# Antibody Fv against a YscF-family type III secretion protein from Succinatimonas

Target, a type III secretion system protein of the YscF family (possibly one domain of it): MEISGSSFADMIKTGMDNMSEKAEQMKEKMANISSLDSTEDQQAALLEMQFEMGQYNAVMELTANLVKSLSESIKSISQKVS

Starting antibody Fv, heavy-chain then light-chain variable domain: VH: QVQLQESGPGLVKPSETLSLTCTVSGGSISSGISNWGWIRQPPGKGLEWIGSISKSGITNYNPSLKSRVTISVDTSKNQFSLKMNSMTAADTAVYYCARDKRRRKKDKGKSGYNYFAYWGQGTLVTVSS VL: QSALTQPPSVSGAPGQRVAISCTGSSAIIVNLRYVHWYQQLPRTAPKLLIYGNDERPSGVPDRFSGSQSGTSASLVITGLQPEDEADYFCQSFNLLLFTEVFGTGTKVTVL

Backbone model:
Amino acid sequence: MEISGSSFADMIKTGMDNMSEKAEQMKEKMANISSLDSTEDQQAALLEMQFEMGQYNAVMELTANLVKSLSESIKSISQKVS
Amino acid sequence: QVQLQESGPGLVKPSETLSLTCTVSGGSISSGISNWGWIRQPPGKGLEWIGSISKSGITNYNPSLKSRVTISVDTSKNQFSLKMNSMTAADTAVYYCARDKRRRKKDKGKSGYNYFAYWGQGTLVTVSS
Amino acid sequence: QSALTQPPSVSGAPGQRVAISCTGSSAIIVNLRYVHWYQQLPRTAPKLLIYGNDERPSGVPDRFSGSQSGTSASLVITGLQPEDEADYFCQSFNLLLFTEVFGTGTKVTVL
């Protein structure tokens, strides 16, 4: 399968936009933790955030790999022209 | 054992809003860290994830449906709900609610994952005039 | 643009082994982590069969097993039984979109 450099750039942008949206949701929830009724509720919310952070990190890793792929694609095009 | 039951109208007119509720029993939405999801299946077709919500309100939606879908949770009633605007004949499907459990592998170097551990029986929604 | 592709059907005689593949359309876009499997008997809701690539929930017979390598996963049914005739769906997560993705589904027929 052939993927163009602009296709990688679009995927990177999509990944970054989705990470930004997730981060904003997480920040909003963290700001409200102290207003929860009990320590048990606060602990459950923090466990939820740990899982969300794990998912966020997985998307960050994917996005980093896409940037690397884009860089390699650009190098391949440059070598052909020379 | 956690049980889920969908409720709502079986018939919706074109352009109107679908409203479904999932009632959870045998467990509490407010305990733990599960997500709560909606999945649909057109007759004779495959499964399509609509969206999910955590008890704290973190949502993920299928991008193809996001502009017309809202999922909400009411922990006091132990329920979560789906609203889908601008219904068309293409939206005719069985709608399932599901508990989306979160887990980590024993090898702690990896991020967690989630899967739909418990499903409701499903409710057929027909979009017709 | 299906995210997870499965064969439309597989078949086997009672006692035989069948395997169902689940393949991502691109390793970069889809499913770098974990695959789950669901069994859907005729006119019923899907039921969890395998989670986390290879874990069986309580009550699922050990003749069902799963594995994952790269962008491909497999569900294997050994000792095929008539009651295994059903639709089977794989499922994973699209990291780019933050979305749950189901496979296209496979009908297992017991001959």
């Amino acid at each position: 399968m052939e993927i163009s450099g602009s296709s990688f750039a679009d995927m990177i942008k999509t990944g970054m936009d989705n990470m930004s949206e997730k981060a904003e949701q997480m920040k909003e929830k963290m700001a409200n933790i102290s207003s929860l009724d009990s320590t048990e509720d606060q602990q459950a919310a923090l466990l939820e955030m740990q899982f969300e952070m794990g998912q966020y990190n997985a998307v960050m890793e994917l996005t980093a790999n896409l940037v690397k792929s884009l860089s390699e694609s650009i190098k391949s095009i440059s070598q052909k022209v020379s | 054992q956690v049980q889920l039951q969908e409720s709502g109208p079986g018939l919706v007119k074109p352009s109107e809003t679908l409203s479904l509720t999932c009632t959870v029993s045998g467990g509490s939405i407010s305990s733990g860290i599960s997500n709560w999801g909606w999945i649909r299946q057109p007759p004779g077709k495959g499964l399509e994830w609509i969206g999910s919500i955590s008890k704290s309100g973190i949502t993920n939606y299928n991008p193809s449906l996001k502009s017309r879908v809202t999922i909400s949770v009411d922990t006091s009633k132990n329920q979560f709900s789906l609203k889908m605007n601008s219904m068309t004949a293409a939206d005719t499907a069985v709608y399932y609610c599901a508990r989306d459990k979160r887990r980590r592998k024993k090898d702690k170097g990896k991020s967690g994952y989630n899967y739909f551990a418990y499903w409701g029986q499903g409710t057929l929604v027909t979009v017709s005039s | 643009q299906s995210a997870l592709t499965q064969p439309p059907s597989v078949s086997g005689a009672p006692g035989q082994r069948v395997a169902i593949s689940c393949t991502g359309s691109s390793a970069i876009i889809v499913n770098l982590r974990y695959v789950h499997w669901y069994q859907q008997l005729p006119r019923t809701a899907p039921k969890l069969l395998i989670y986390g690539n290879d874990e069986r929930p309580s009550g699922v017979p050990d003749r069902f097993s799963g594995s994952q390598s790269g962008t491909s996963a497999s569900l294997v049914i050994t000792g095929l039984q008539p009651e295994d005739e059903a639709d089977y769906f794989c499922q994973s997560f699209n990291l780019l979109l933050f979305t749950e993705v189901f496979g296209t589904g496979t009908k297992v027929t017991v001959l």

Residues are numbered sequentially along each chain as shown, not by an antibody scheme. The structures and the binding outcomes on this page all came from computation; nothing here was measured.

## The site

YscF-family proteins are the building blocks of the type III secretion needle. The modelled epitope was helical and ran along two stretches of the target, roughly M11 to K29 and D41 to L66. It mixed greasy residues (target L47, F51, V59, L62, L66) with charged ones (target E21, K22, K29, D41, E48, E52).

In the starting model, the heavy chain covered the more charged part. Heavy-chain I33 and I58 sat among the side chains of target L47, E48, K29, M49 and E52, while S54, S56, T59 and N60 in CDR-H2 made hydrogen bonds. Heavy-chain R102 in CDR-H3 lay against target F51 and formed a salt bridge with target E52. The light chain covered the greasier part, with L95, L96 and F98 of CDR-L3 reaching target residues such as M11, N18, Q55, V59 and L62.

## Heavy-chain K55->R / S111->A

The first candidate changed two heavy-chain loops. K55 in CDR-H2 rested on target A44, and S111 in CDR-H3 rested on target G54.

Affinity after K55->R / S111->A was predicted to stand far above that of the parent sequence, so both mutations were carried forward. In the new model, heavy-chain R55 kept its contact with target A44 and added a salt bridge to target D41. Heavy-chain A111 was only loosely near target G54, Q55 and A58. Pairing arginine's positive charge with the aspartate is a likely contributor, but the mutations were made together and the gain cannot be assigned to either.

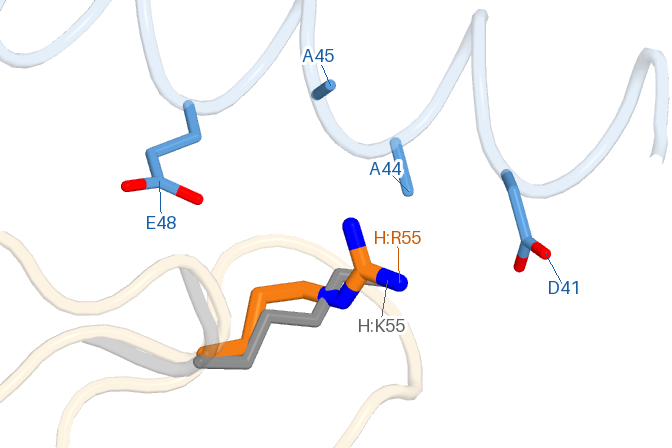
Heavy-chain K55->R beside target D41, A44, A45 and E48, with the old side chain in gray, the new one in orange and target residues in blue. Dashes in these pictures mark polar contacts in a single prediction; some don't hold up in repeat predictions, and the text doesn't count them.

## Heavy-chain R102->I

The next candidate replaced heavy-chain R102, which both lay against target F51 and held the salt bridge to target E52.

The R102->I variant looked, by prediction, like a much worse binder than the parent sequence, and it was dropped. Heavy-chain I102 still touched target F51, but the salt bridge was gone. Nearby, heavy-chain I33 and R104 also lost their contacts with target F51. The probable reason is charge: isoleucine can replace the greasy half of arginine's role but cannot pair with a glutamate.

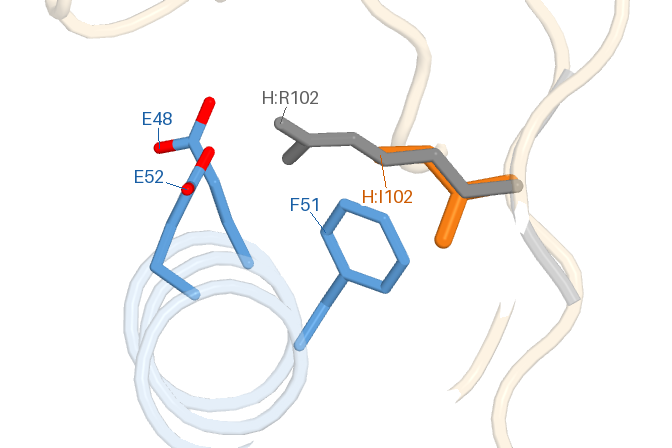
Heavy-chain R102->I beside target E48, F51 and E52.

## Heavy-chain T59->M / light-chain L95->W

This candidate touched both chains. Heavy-chain T59 in CDR-H2 made a hydrogen bond to target Q25 through its backbone, and light-chain L95 in CDR-L3 nestled against target A58 and V59.

With the parent sequence as the baseline, T59->M / L95->W lowered the predicted affinity, and neither mutation was kept. Heavy-chain M59 retained the backbone hydrogen bond. Light-chain W95 contacted target Q55 and A58 but no longer V59. Tryptophan's bulk may have suited this spot poorly, though the pairing leaves the share of each mutation open.

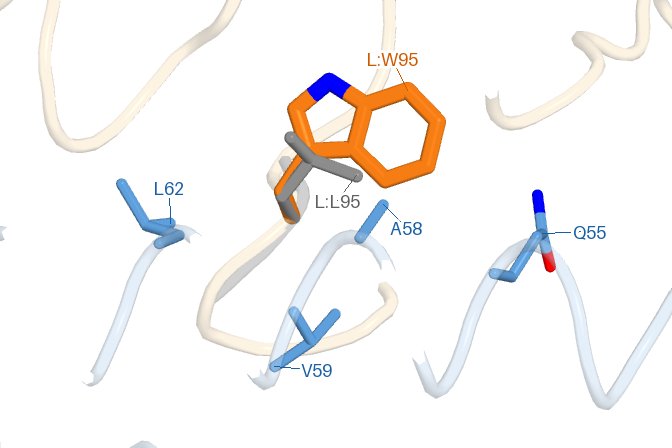
Light-chain L95->W beside target Q55, A58, V59 and L62.

## Light-chain T99->A

Light-chain T99 sits at the far end of CDR-L3, just after F98, and had no steady contact with the target.

Under the T99->A variant, interaction with the target was predicted to be favoured, and the mutation joined the parent sequence. Light-chain A99 made no steady contact either. The modelled contacts therefore don't explain the improvement; an indirect effect on the loop is possible, but nothing here shows one.

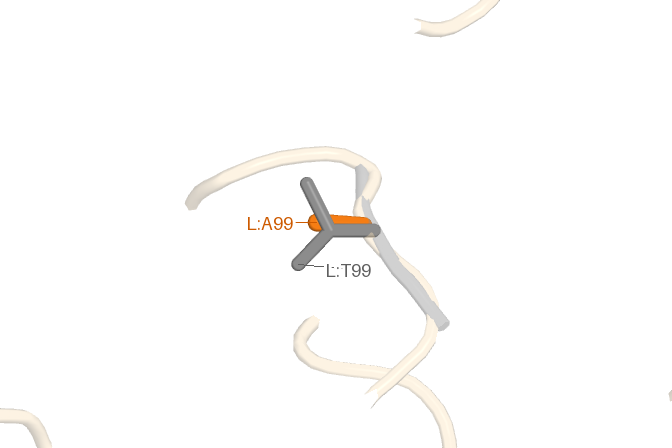
Light-chain T99->A, with no target residue close enough to be drawn.

## Light-chain N53->D

Light-chain N53 belongs to CDR-L2 and, in the model, stood clear of the target.

Affinity after N53->D was predicted to stand about level with that of the parent sequence, which stayed unchanged. Light-chain D53 also stood clear of the target. The one listed loss was elsewhere, between heavy-chain R104 and target F51. A new negative charge this far from any steady contact would plausibly matter little.

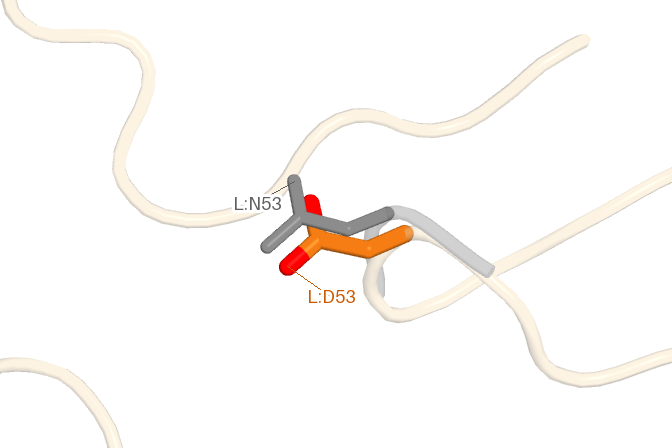
Light-chain N53->D, with no target residue close enough to be drawn.

## Light-chain F98->V

Light-chain F98 was among the broadest contacts of CDR-L3, lying against target N18, M19, K22, Q55 and V59.

The F98->V variant looked, by prediction, like a worse binder than the parent sequence, and F98 was retained. Light-chain V98 kept only target N18, and heavy-chain T59 lost a backbone hydrogen bond to target K22. Valine is smaller and has no aromatic ring, so it probably left much of the surface that phenylalanine had covered unfilled.

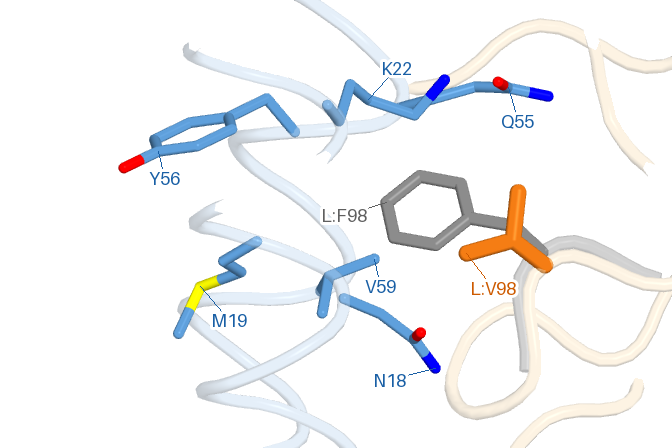
Light-chain F98->V beside target N18, M19, K22, Q55, Y56 and V59.

## Light-chain I28->N / N94->E

Both mutations fell in the light chain, at I28 in CDR-L1 and N94 in CDR-L3. I28 had touched target F8 and L66 in the starting model, but in the parent sequence of this stage neither residue had a steady target contact.

With the parent sequence as the baseline, I28->N / N94->E raised the predicted affinity, and both mutations were carried forward. Neither light-chain N28 nor E94 gained a steady contact. Light-chain L96 shifted its contacts, gaining target L66 and losing T14, while heavy-chain R104 let go of target F51. These small changes do not account for the result, and the two mutations were not separated.

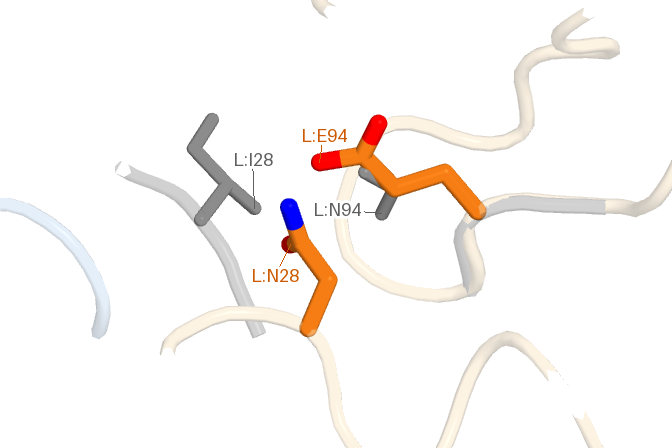
Light-chain I28->N / N94->E, the old binder laid onto the new pose, with no target residue close enough to be drawn.

## Light-chain L95->K

Light-chain L95 came up again, this time alone. It sat against target A58, V59 and L62, a largely greasy patch.

Under the L95->K variant, interaction with the target was predicted to be strongly disfavoured, and leucine stayed. Light-chain K95 still lay along target A58 and L62 but lost V59. Heavy-chain T59 gained a hydrogen bond to target Q25, while heavy-chain I33 lost target F51. The likely problem is a charged group placed among greasy neighbours with no acidic partner in reach.

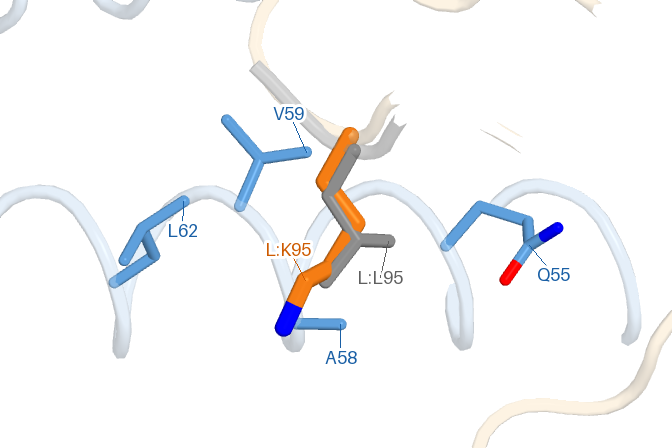
Light-chain L95->K beside target Q55, A58, V59 and L62.

## Heavy-chain R102->Q / light-chain F98->L

This candidate altered two residues already tested with other replacements: heavy-chain R102, still bound to target F51 and E52, and light-chain F98, now spread over target N18, M19, K22, Q55, Y56 and V59.

Affinity after R102->Q / F98->L was predicted to stand far below that of the parent sequence, which was left as it was. Heavy-chain Q102 kept target F51 but not the salt bridge, as glutamine is uncharged. Light-chain L98 kept only target N18, K22 and V59. Heavy-chain I33 also lost target E48 and F51. Both losses may have counted, in proportions this candidate cannot show.

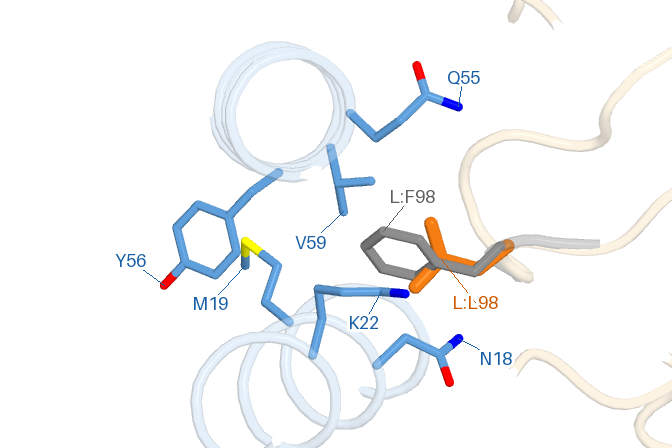
Light-chain F98->L beside target N18, M19, K22, Q55, Y56 and V59.

## Heavy-chain S56->T

Heavy-chain S56 in CDR-H2 made a backbone hydrogen bond to target K29 and another hydrogen bond to target E48.

The S56->T variant looked, by prediction, like neither a better nor a worse binder than the parent sequence, and serine stayed. Heavy-chain T56 gave up both hydrogen bonds and rested on target A45 instead. Heavy-chain S54 also lost its bond to target E48, but heavy-chain S34 and R102 picked up new polar contacts with that same glutamate. Such replacements may explain why the predicted change was so small.

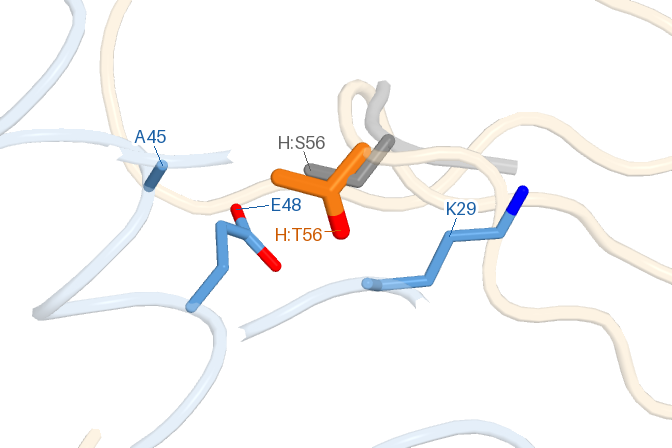
Heavy-chain S56->T beside target K29, A45 and E48.

## Heavy-chain K110->R / N114->E

Both positions lie in CDR-H3. K110 was only marginally near target G54, and N114 only marginally near target F51 and Q55.

With the parent sequence as the baseline, K110->R / N114->E kept predicted affinity about where it was, and neither mutation was adopted. This was despite new contacts: heavy-chain R110 formed a salt bridge with target E61, and E114 a hydrogen bond to target Q55. Perhaps polar contacts at this edge bring little net gain once the cost of stripping away water is paid.

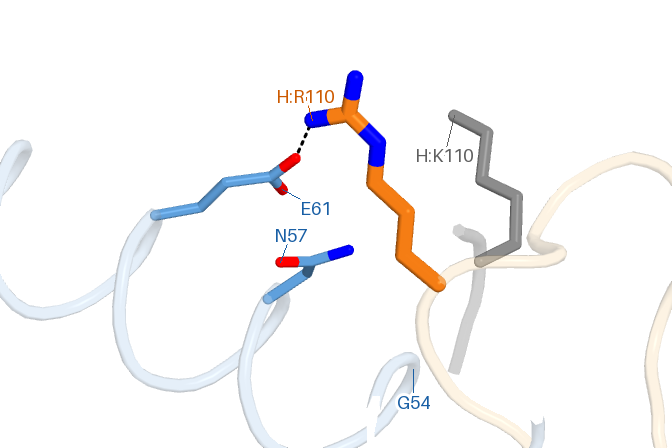
Heavy-chain K110->R beside target G54, N57 and E61.

## Heavy-chain G112->N / light-chain F98->L

Here F98->L returned with a different partner. Heavy-chain G112 in CDR-H3 had only a marginal contact with target F51, while light-chain F98 still had its broad set.

Under the G112->N / F98->L variant, interaction with the target was predicted to be disfavoured, and both original residues stayed. Heavy-chain N112 settled against target F51, but light-chain L98 was reduced to target N18 and V59. Light-chain L96 lost target L66, and heavy-chain T59 lost its backbone bond to target K22. Leucine's smaller, non-aromatic side chain is a plausible cause, though G112->N may have contributed.

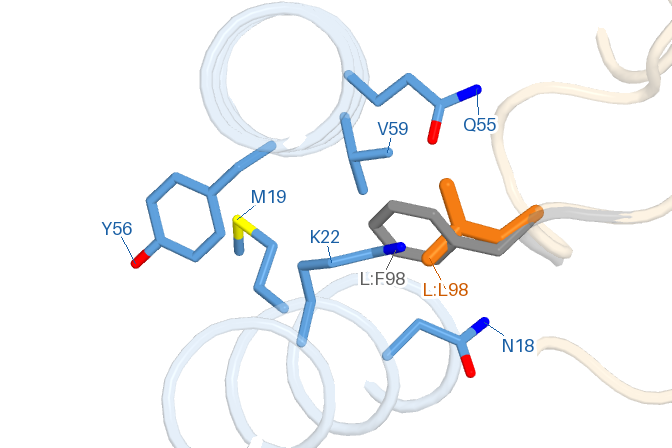
Light-chain F98->L, from the candidate with G112->N, beside target N18, M19, K22, Q55, Y56 and V59.

## Heavy-chain G109->N / A111->S

This candidate put serine back at heavy-chain position 111 and changed G109 nearby. G109 was marginally near target G54 and N57, and A111 near target G54, Q55 and A58.

Affinity after G109->N / A111->S was predicted to stand about level with that of the parent sequence, which kept G109 and A111. Heavy-chain N109 had no steady contact, and S111 had the same loose neighbours as alanine. Alanine and serine are close in size, so 111 may be tolerant of either, although the paired mutation could mask a small effect.

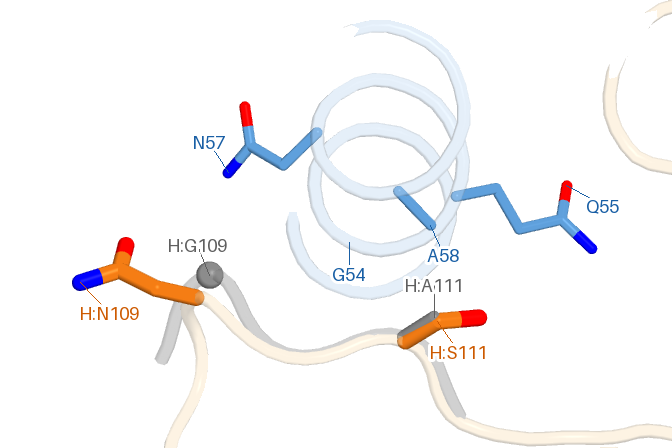
Heavy-chain G109->N and A111->S beside target G54, Q55, N57 and A58.

## Heavy-chain S54->A / T59->I

Both residues sit in CDR-H2. S54 hydrogen-bonded to target E48 and lay against it, and T59 made backbone hydrogen bonds to target K22 and Q25.

The S54->A / T59->I variant looked, by prediction, like neither a better nor a worse binder than the parent sequence, and it was not adopted. Heavy-chain A54 could no longer make the side-chain hydrogen bond and only skimmed target E48. Heavy-chain I59 kept both backbone bonds, which would be expected to depend less on the side chain.

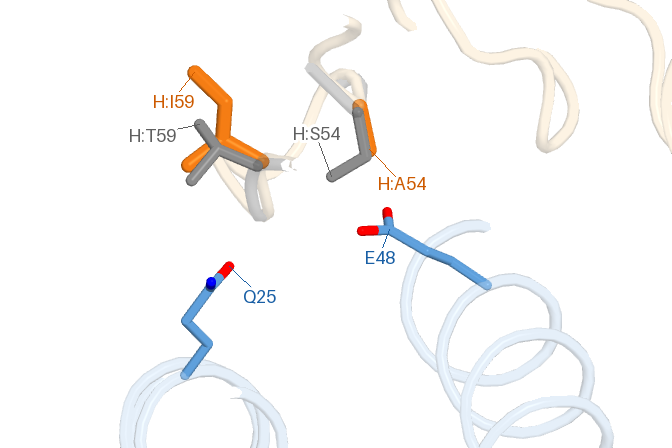
Heavy-chain S54->A and T59->I beside target Q25 and E48.

## Heavy-chain G109->K / light-chain L32->V

Heavy-chain G109 was changed again, now with light-chain L32 in CDR-L1, which had no steady target contact.

With the parent sequence as the baseline, G109->K / L32->V kept predicted affinity about the same, so neither was taken up. Heavy-chain K109 remained marginally near target G54 and N57, and light-chain V32 stayed out of contact. With so little change at the interface, a flat result is unsurprising.

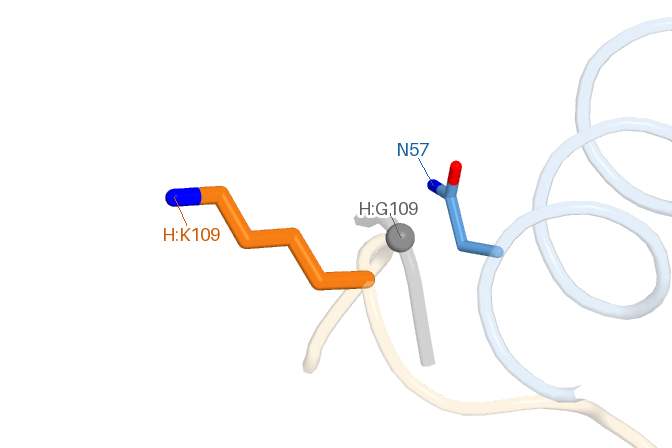
Heavy-chain G109->K beside target N57.

## Heavy-chain T59->S

The last candidate changed heavy-chain T59 alone, with its backbone hydrogen bonds to target K22 and Q25.

Under the T59->S variant, interaction with the target was predicted to be more or less unaffected, and threonine stayed. Heavy-chain S59 kept both backbone bonds, and heavy-chain R104 regained target F51. Serine is small and polar like threonine, which fits the flat result.

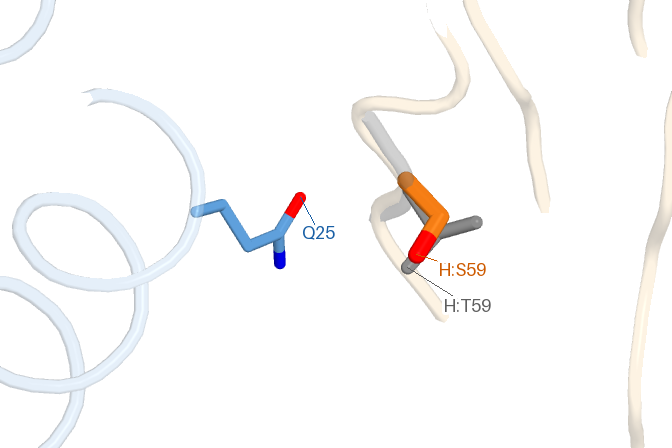
Heavy-chain T59->S beside target Q25.

## The final design

The best design was the parent sequence reached with light-chain I28->N / N94->E. It also carries heavy-chain K55->R / S111->A and light-chain T99->A, and it was predicted to bind far better than the starting antibody.

Final antibody Fv, heavy-chain then light-chain variable domain: VH: QVQLQESGPGLVKPSETLSLTCTVSGGSISSGISNWGWIRQPPGKGLEWIGSISRSGITNYNPSLKSRVTISVDTSKNQFSLKMNSMTAADTAVYYCARDKRRRKKDKGKAGYNYFAYWGQGTLVTVSS VL: QSALTQPPSVSGAPGQRVAISCTGSSANIVNLRYVHWYQQLPRTAPKLLIYGNDERPSGVPDRFSGSQSGTSASLVITGLQPEDEADYFCQSFELLLFAEVFGTGTKVTVL

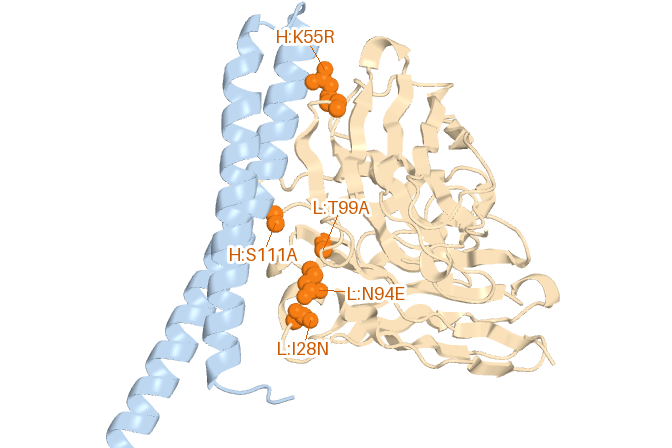
The whole final complex, target in pale blue and binder in pale orange, with the side chains that differ from the start as orange spheres.

## What this target wants from a binder

The predictions favor a positive, partly greasy side chain at heavy-chain 102, where arginine can both cover target F51 and pair with target E52. Isoleucine alone was costly, and glutamine was part of a costly pair. They also favor arginine at heavy-chain 55, facing target D41, with the caveat that it was only tested alongside S111->A.

In the light chain, position 98 calls for a large aromatic. Valine alone was worse, and leucine was in a losing candidate both times. Position 95 calls for a mid-sized greasy residue: lysine there was strongly unfavourable, and tryptophan did no better than share in a weaker pair.

Heavy-chain 56 and 59 look more forgiving. Threonine at 56 and serine at 59 changed little, as did isoleucine at 59 together with S54->A, while methionine at 59 was seen only in the weaker pair with tryptophan. Changes at heavy-chain 109 were also flat in both pairs tried.

The things to avoid are losing the charge at heavy-chain 102, shrinking light-chain 98 and burying a charge at light-chain 95. New polar contacts at the edge of CDR-H3 are no guarantee of a gain. Light-chain positions away from the target can still matter, as T99->A and the I28->N / N94->E pair suggest, but the modelled contacts do not say why.